The target was a protein kinase domain-containing protein from the bacterial family Sutterellaceae, or possibly one domain of it.

Target sequence: MSDVLFGKVIGRGMERICYANPNNPKTCFKVSRLGHDIQSRREIHYFDFLKKRNISADFLPKYYGYRKTKEFLIIEQELFASDESTRAMLLGDYVKQASEQAIVQLEQKLKEIKNEMIQKNIIISDIRPANMMVLEKSNGGLKRIVFLDGFGSPEFIPLPIYCPYFGRKKIERQWAKFRRHYYNEKQRG

Starting design, a 63-residue minibinder: MDEDEKEIIEFLKEISKKGINNKDAIKEILKEMGVDDPDDQEEVVEKLFKFLRKFRIDFFKED

The site spanned loops and helices of the target. Its hydrophobic and aromatic residues included F156, I157, L159, Y162, C163, Y165 and F166, accompanied by the basic K52, R53, K169, K170 and R173 and the acidic E155. Each variant was made from the best design so far, initially the starting design, and compared with it. All structures and outcomes were computed with a structural model and remain plausible but untested predictions.

The first variant combined E to T at position 3 with F to N at position 11, both in the binder's first helix. E3 had rested against target R173, and F11 against target L159 and F166. Predicted binding was far weaker, and no reliable binding arrangement emerged. Replacing an aromatic ring with a small amide probably cost hydrophobic contact, although the two mutations could not be judged separately.

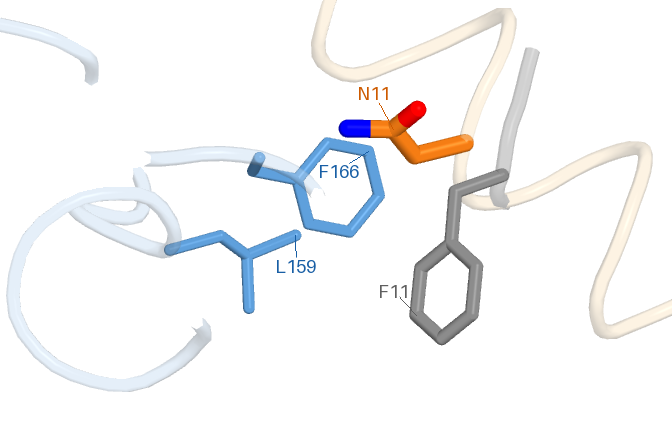
F to N at position 11, overlaid on the earlier design's pose, with the old side chain gray, the new one orange and target L159 and F166 blue. The close-ups each come from a single predicted structure, whose polar contacts are dashed; the text goes by what most predictions agree on, which may be fewer bonds.

Next came E to K at position 7 in the same helix, where the glutamate had touched target F166 and formed salt bridges with K169 and R173. The calculation strongly disfavored this variant and could not place it with confidence. The charge reversal presumably turned attraction to the basic pair into repulsion.

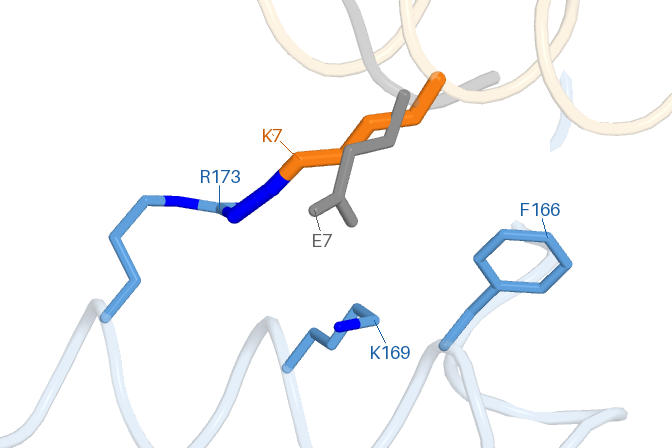
E to K at position 7, with target F166, K169 and R173.

F to L at position 11 exchanged the ring lying against target L159 and F166 for a smaller aliphatic group. Predicted binding was reduced. Leucine still met F166 but no longer reached L159, and binder D4 lost its packing against target K170. Hydrophobicity alone seemed insufficient without the reach of the ring.

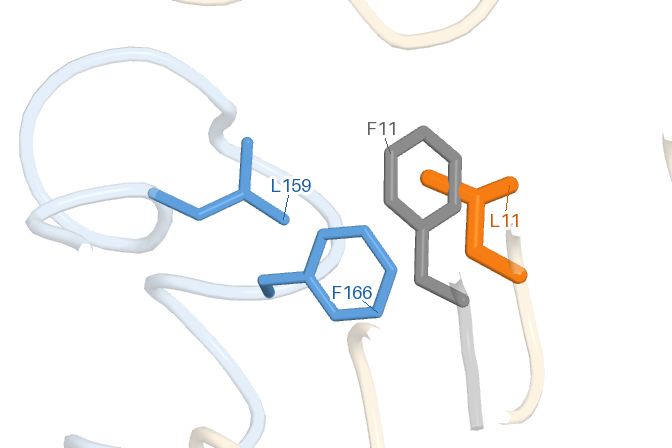
F to L at position 11, with target L159 and F166.

Another variant paired E to N at position 7 with E to K at position 43, in the third helix. E7 had bridged target K169 and R173, while E43 had lain against target Y162 and hydrogen-bonded to it. By the model, this design was much less likely to bind. It had no dependable placement, perhaps because removing two acids and adding a base suited the basic site poorly.

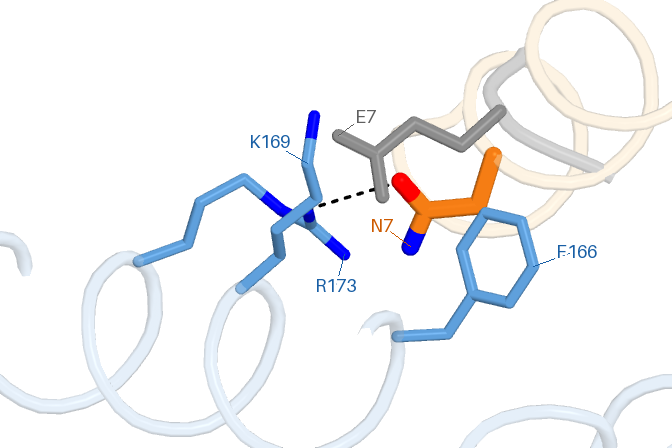
E to N at position 7, with target F166, K169 and R173.

M to I at position 33, in the second helix, was tried with L to F at position 48, in the third. M33 had contacted target Y165 and F166, with a backbone hydrogen bond to Y165, and L48 had touched target I157. The pair was predicted to be deleterious. I33 met only target C163, and F48 merely grazed I157, so lost packing at either position could have been responsible.

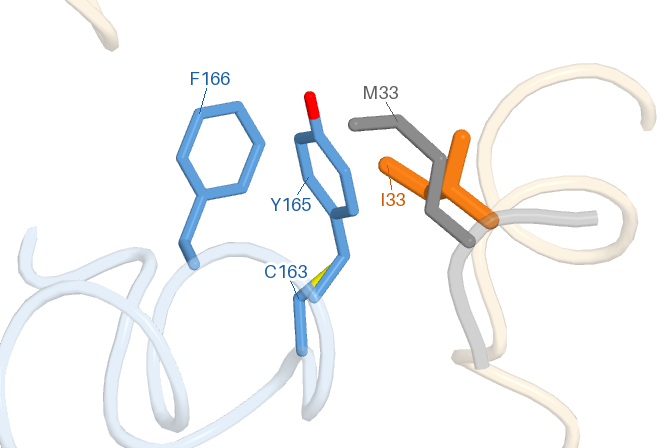
M to I at position 33, with target C163, Y165 and F166.

E to D at position 7 shortened the acid that paired with target K169 and R173, while an accompanying M to L at position 33 altered the residue beside target Y165 and F166. Predicted binding was essentially unchanged, and neither mutation was kept. D7 retained the R173 salt bridge and F166 contact, and L33 touched target C163 and Y165 without the backbone hydrogen bond. Keeping a negative charge and some Y165 packing may have sufficed, though opposing effects could also have cancelled.

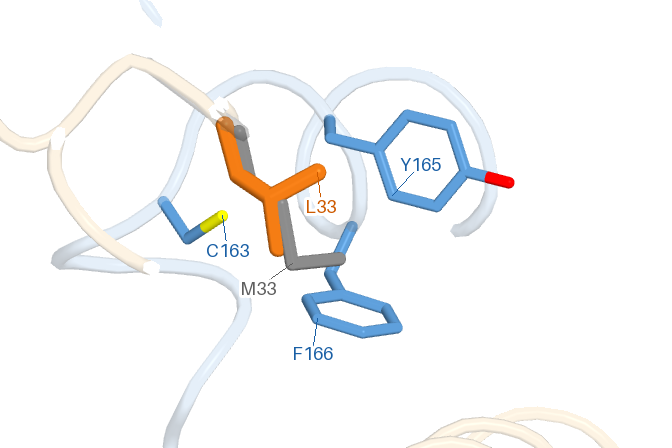
M to L at position 33, with target C163, Y165 and F166.

E to M at position 3 replaced the glutamate resting on target R173 with an uncharged chain of similar length. The calculation disfavored it. Methionine still lay against R173, suggesting that the acid had offered electrostatic attraction even without a salt bridge.

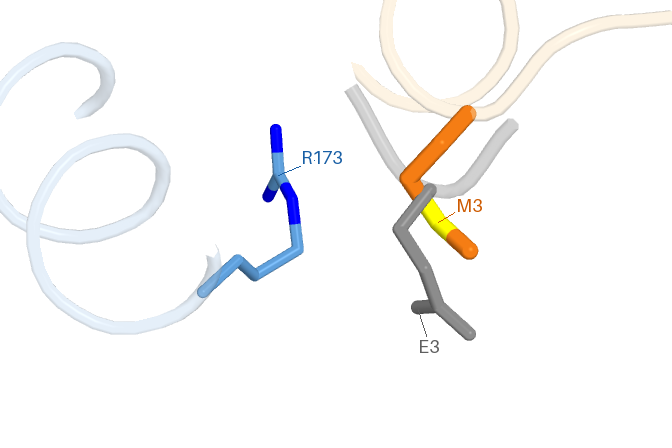
E to M at position 3, with target R173.

With E to H at position 7, an imidazole took the place of the carboxylate bridging target K169 and R173. Predicted binding was weaker, and the binder's placement became uncertain. Histidine, being mostly neutral, probably could not supply the charge pairing available to glutamate or aspartate.

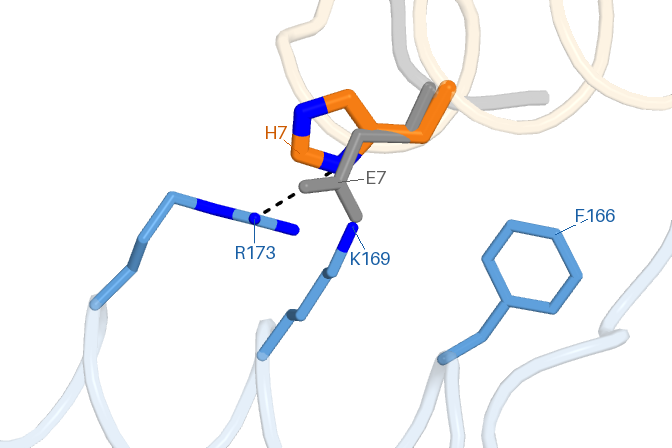
E to H at position 7, with target F166, K169 and R173.

Two mutations in the first helix followed, D to N at position 4 and I to L at position 8. D4 had formed salt bridges with target K170 and R173 while close to the like-charged E155, and I8 had nestled against target E155, I157 and L159. The variant was less likely to bind, by the model, which yielded no trustworthy complex. The lost charge, the altered branching or both might have been the cause.

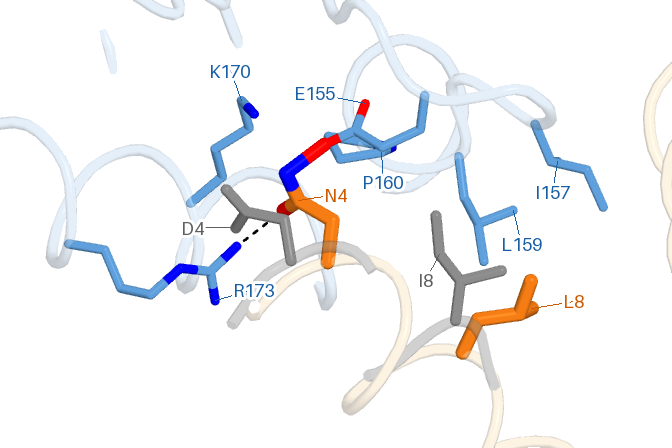
D to N at position 4 and I to L at position 8, with target E155, I157, L159, P160, K170 and R173.

E to W at position 43 put a large indole where glutamate had hydrogen-bonded to target Y162. This mutation was predicted to be deleterious. Tryptophan touched target P158 as well as Y162 but made no hydrogen bond. Its bulk may have fitted poorly despite the added contact.

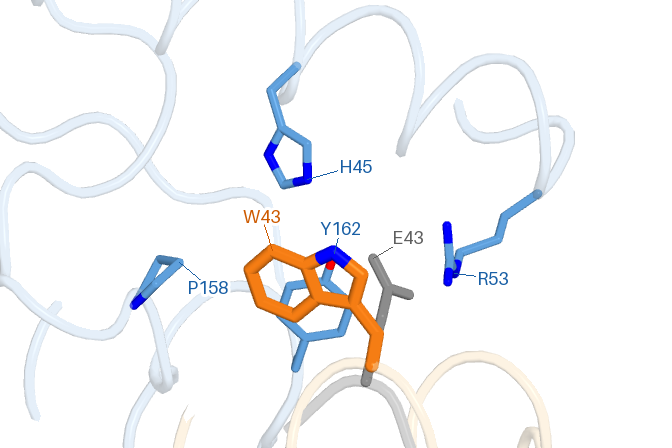
E to W at position 43, with target H45, R53, P158 and Y162.

D to Q at position 4 substituted a longer, neutral amide for the acid paired with target K170 and R173. Predicted binding was sharply reduced, with no well-defined complex. As in the asparagine variant, the loss of those salt bridges was a likely reason.

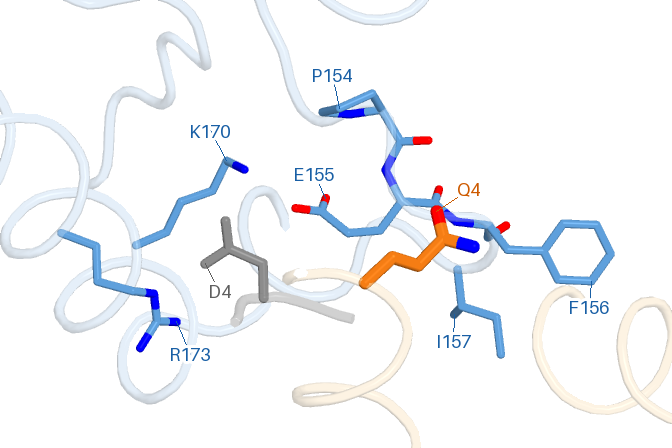
D to Q at position 4, overlaid on the earlier design's pose, with target residues including E155, K170 and R173.

M to I at position 33 was then made alone, removing the methionine that lay against target Y165 and F166. The calculation disfavored the change. Isoleucine again touched only target C163, so this mutation was costly in the model even without F48. Because leucine had kept contact with Y165, branching near the backbone may have been the difficulty.

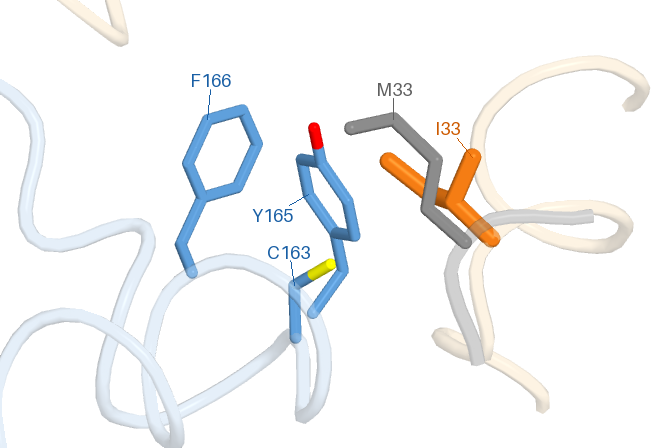
M to I at position 33, with target C163, Y165 and F166.

D to R at position 37 reversed the charge of a binder loop residue that had made no steady contact with the target. Predicted binding was stronger, and this variant became the best design so far. R37 lay against target R53 despite their like charges. Arginines can stack through their flat guanidinium groups, and the added packing may have outweighed repulsion, but the contacts did not fully explain the gain.

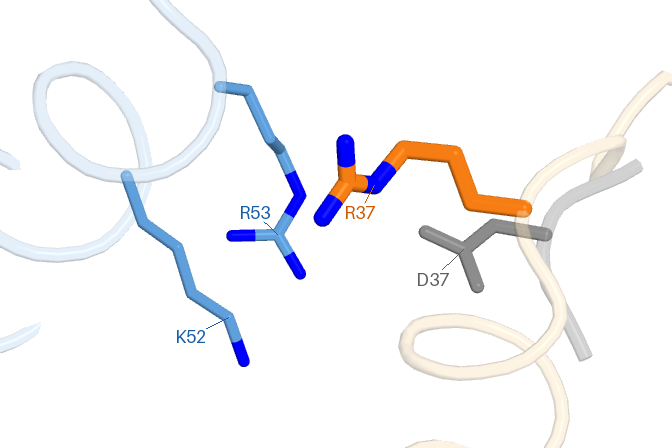
D to R at position 37, with target K52 and R53.

With R37 carried forward, D to N at position 40 neutralized a third-helix residue that had touched target Y162 and formed a salt bridge with R53. By the model, the variant was far less likely to bind, and it could not be positioned reliably. Since asparagine nearly matches aspartate in size, the charge was probably what mattered, perhaps especially with binder R37 also close to target R53.

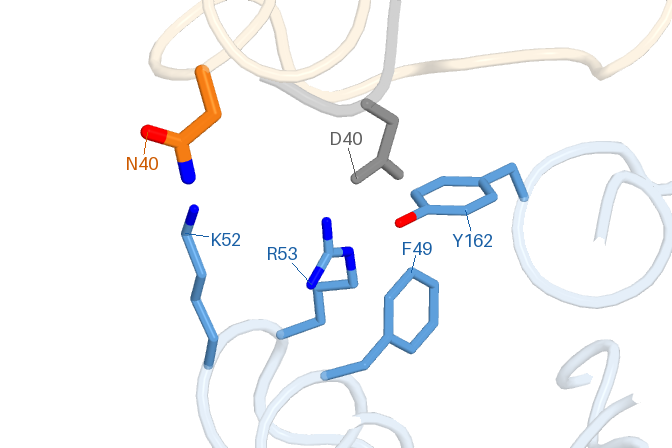
D to N at position 40, overlaid on the earlier design's pose, with target F49, K52, R53 and Y162.

D to F at position 4 was combined with G to V at position 34, in a binder loop. D4 had paired with target K170 and R173, whereas G34 had only brushed target P164. Predicted binding was much weaker, and no convincing arrangement was found. Losing the acid fitted the earlier results at position 4, although valine might also have strained the loop.

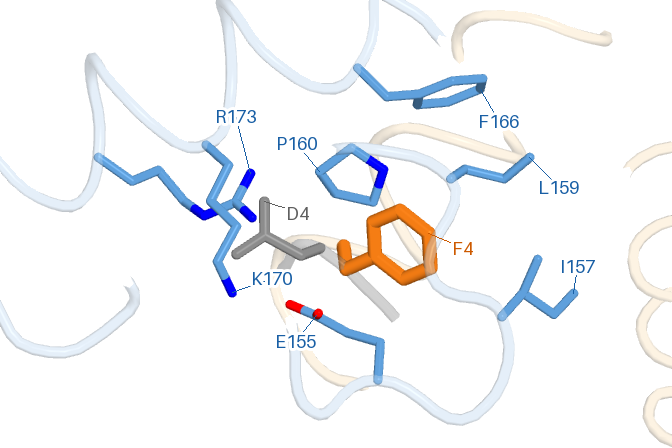
D to F at position 4, with target residues including E155, F166, K170 and R173.

In the third helix, E to I at position 43 was joined by L to I at position 48. In the best design so far, E43 had a salt bridge with target R53 besides its packing and hydrogen bond with Y162, and L48 touched target I157. The calculation favored this variant, and both mutations were kept. I43 lay against Y162 without the polar bonds, I48 scarcely reached I157, and binder E7 lost contact with target F166. A compact hydrophobic group may have suited the tyrosine ring, but the contacts offered no clear explanation, and neither mutation was tested alone.

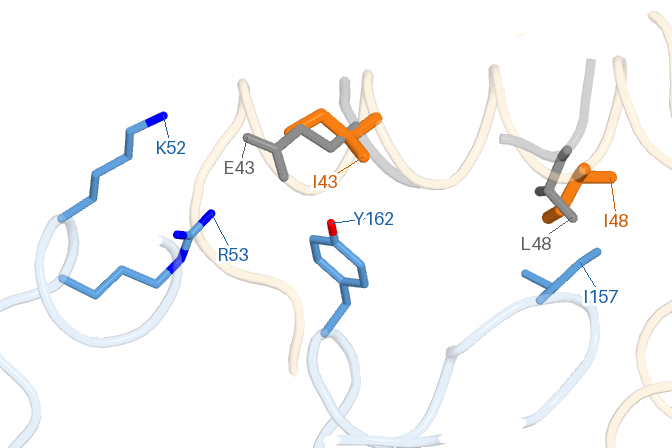
E to I at position 43 and L to I at position 48, with target K52, R53, I157 and Y162.

The best design overall thus carried D to R at position 37, E to I at position 43 and L to I at position 48. Its predicted binding was far stronger than that of the starting design, and its interface was modelled with confidence.

Final design: MDEDEKEIIEFLKEISKKGINNKDAIKEILKEMGVDRPDDQEIVVEKIFKFLRKFRIDFFKED

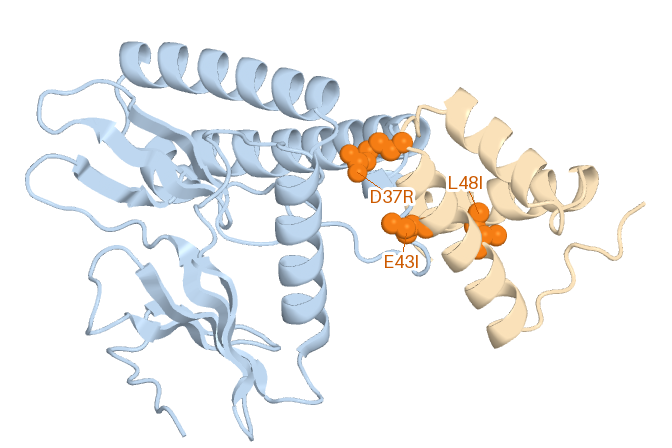
The final complex, with the target pale blue, the binder pale orange and side chains that differ from the start as orange spheres.

The predictions favored a binder that met this target's basic residues with acids and its hydrophobic surface with well-fitted nonpolar groups. Binder D4 paired with target K170 and R173, binder E7 with target K169 and R173, and binder D40 with target R53, while glutamate was preferred to methionine at position 3. Phenylalanine at binder position 11 covered target L159 and F166, and methionine at position 33 reached target Y165. Aspartate at 7 and leucine at 33 were tolerated together. Arginine was favored at 37, as were isoleucines at 43 and 48 when introduced as a pair. The changes to avoid, by the model, were neutralizing the acids at 3, 4, 7 or 40, reversing the charge at 7, shrinking the side chain at 11, and placing isoleucine at 33 or tryptophan at 43.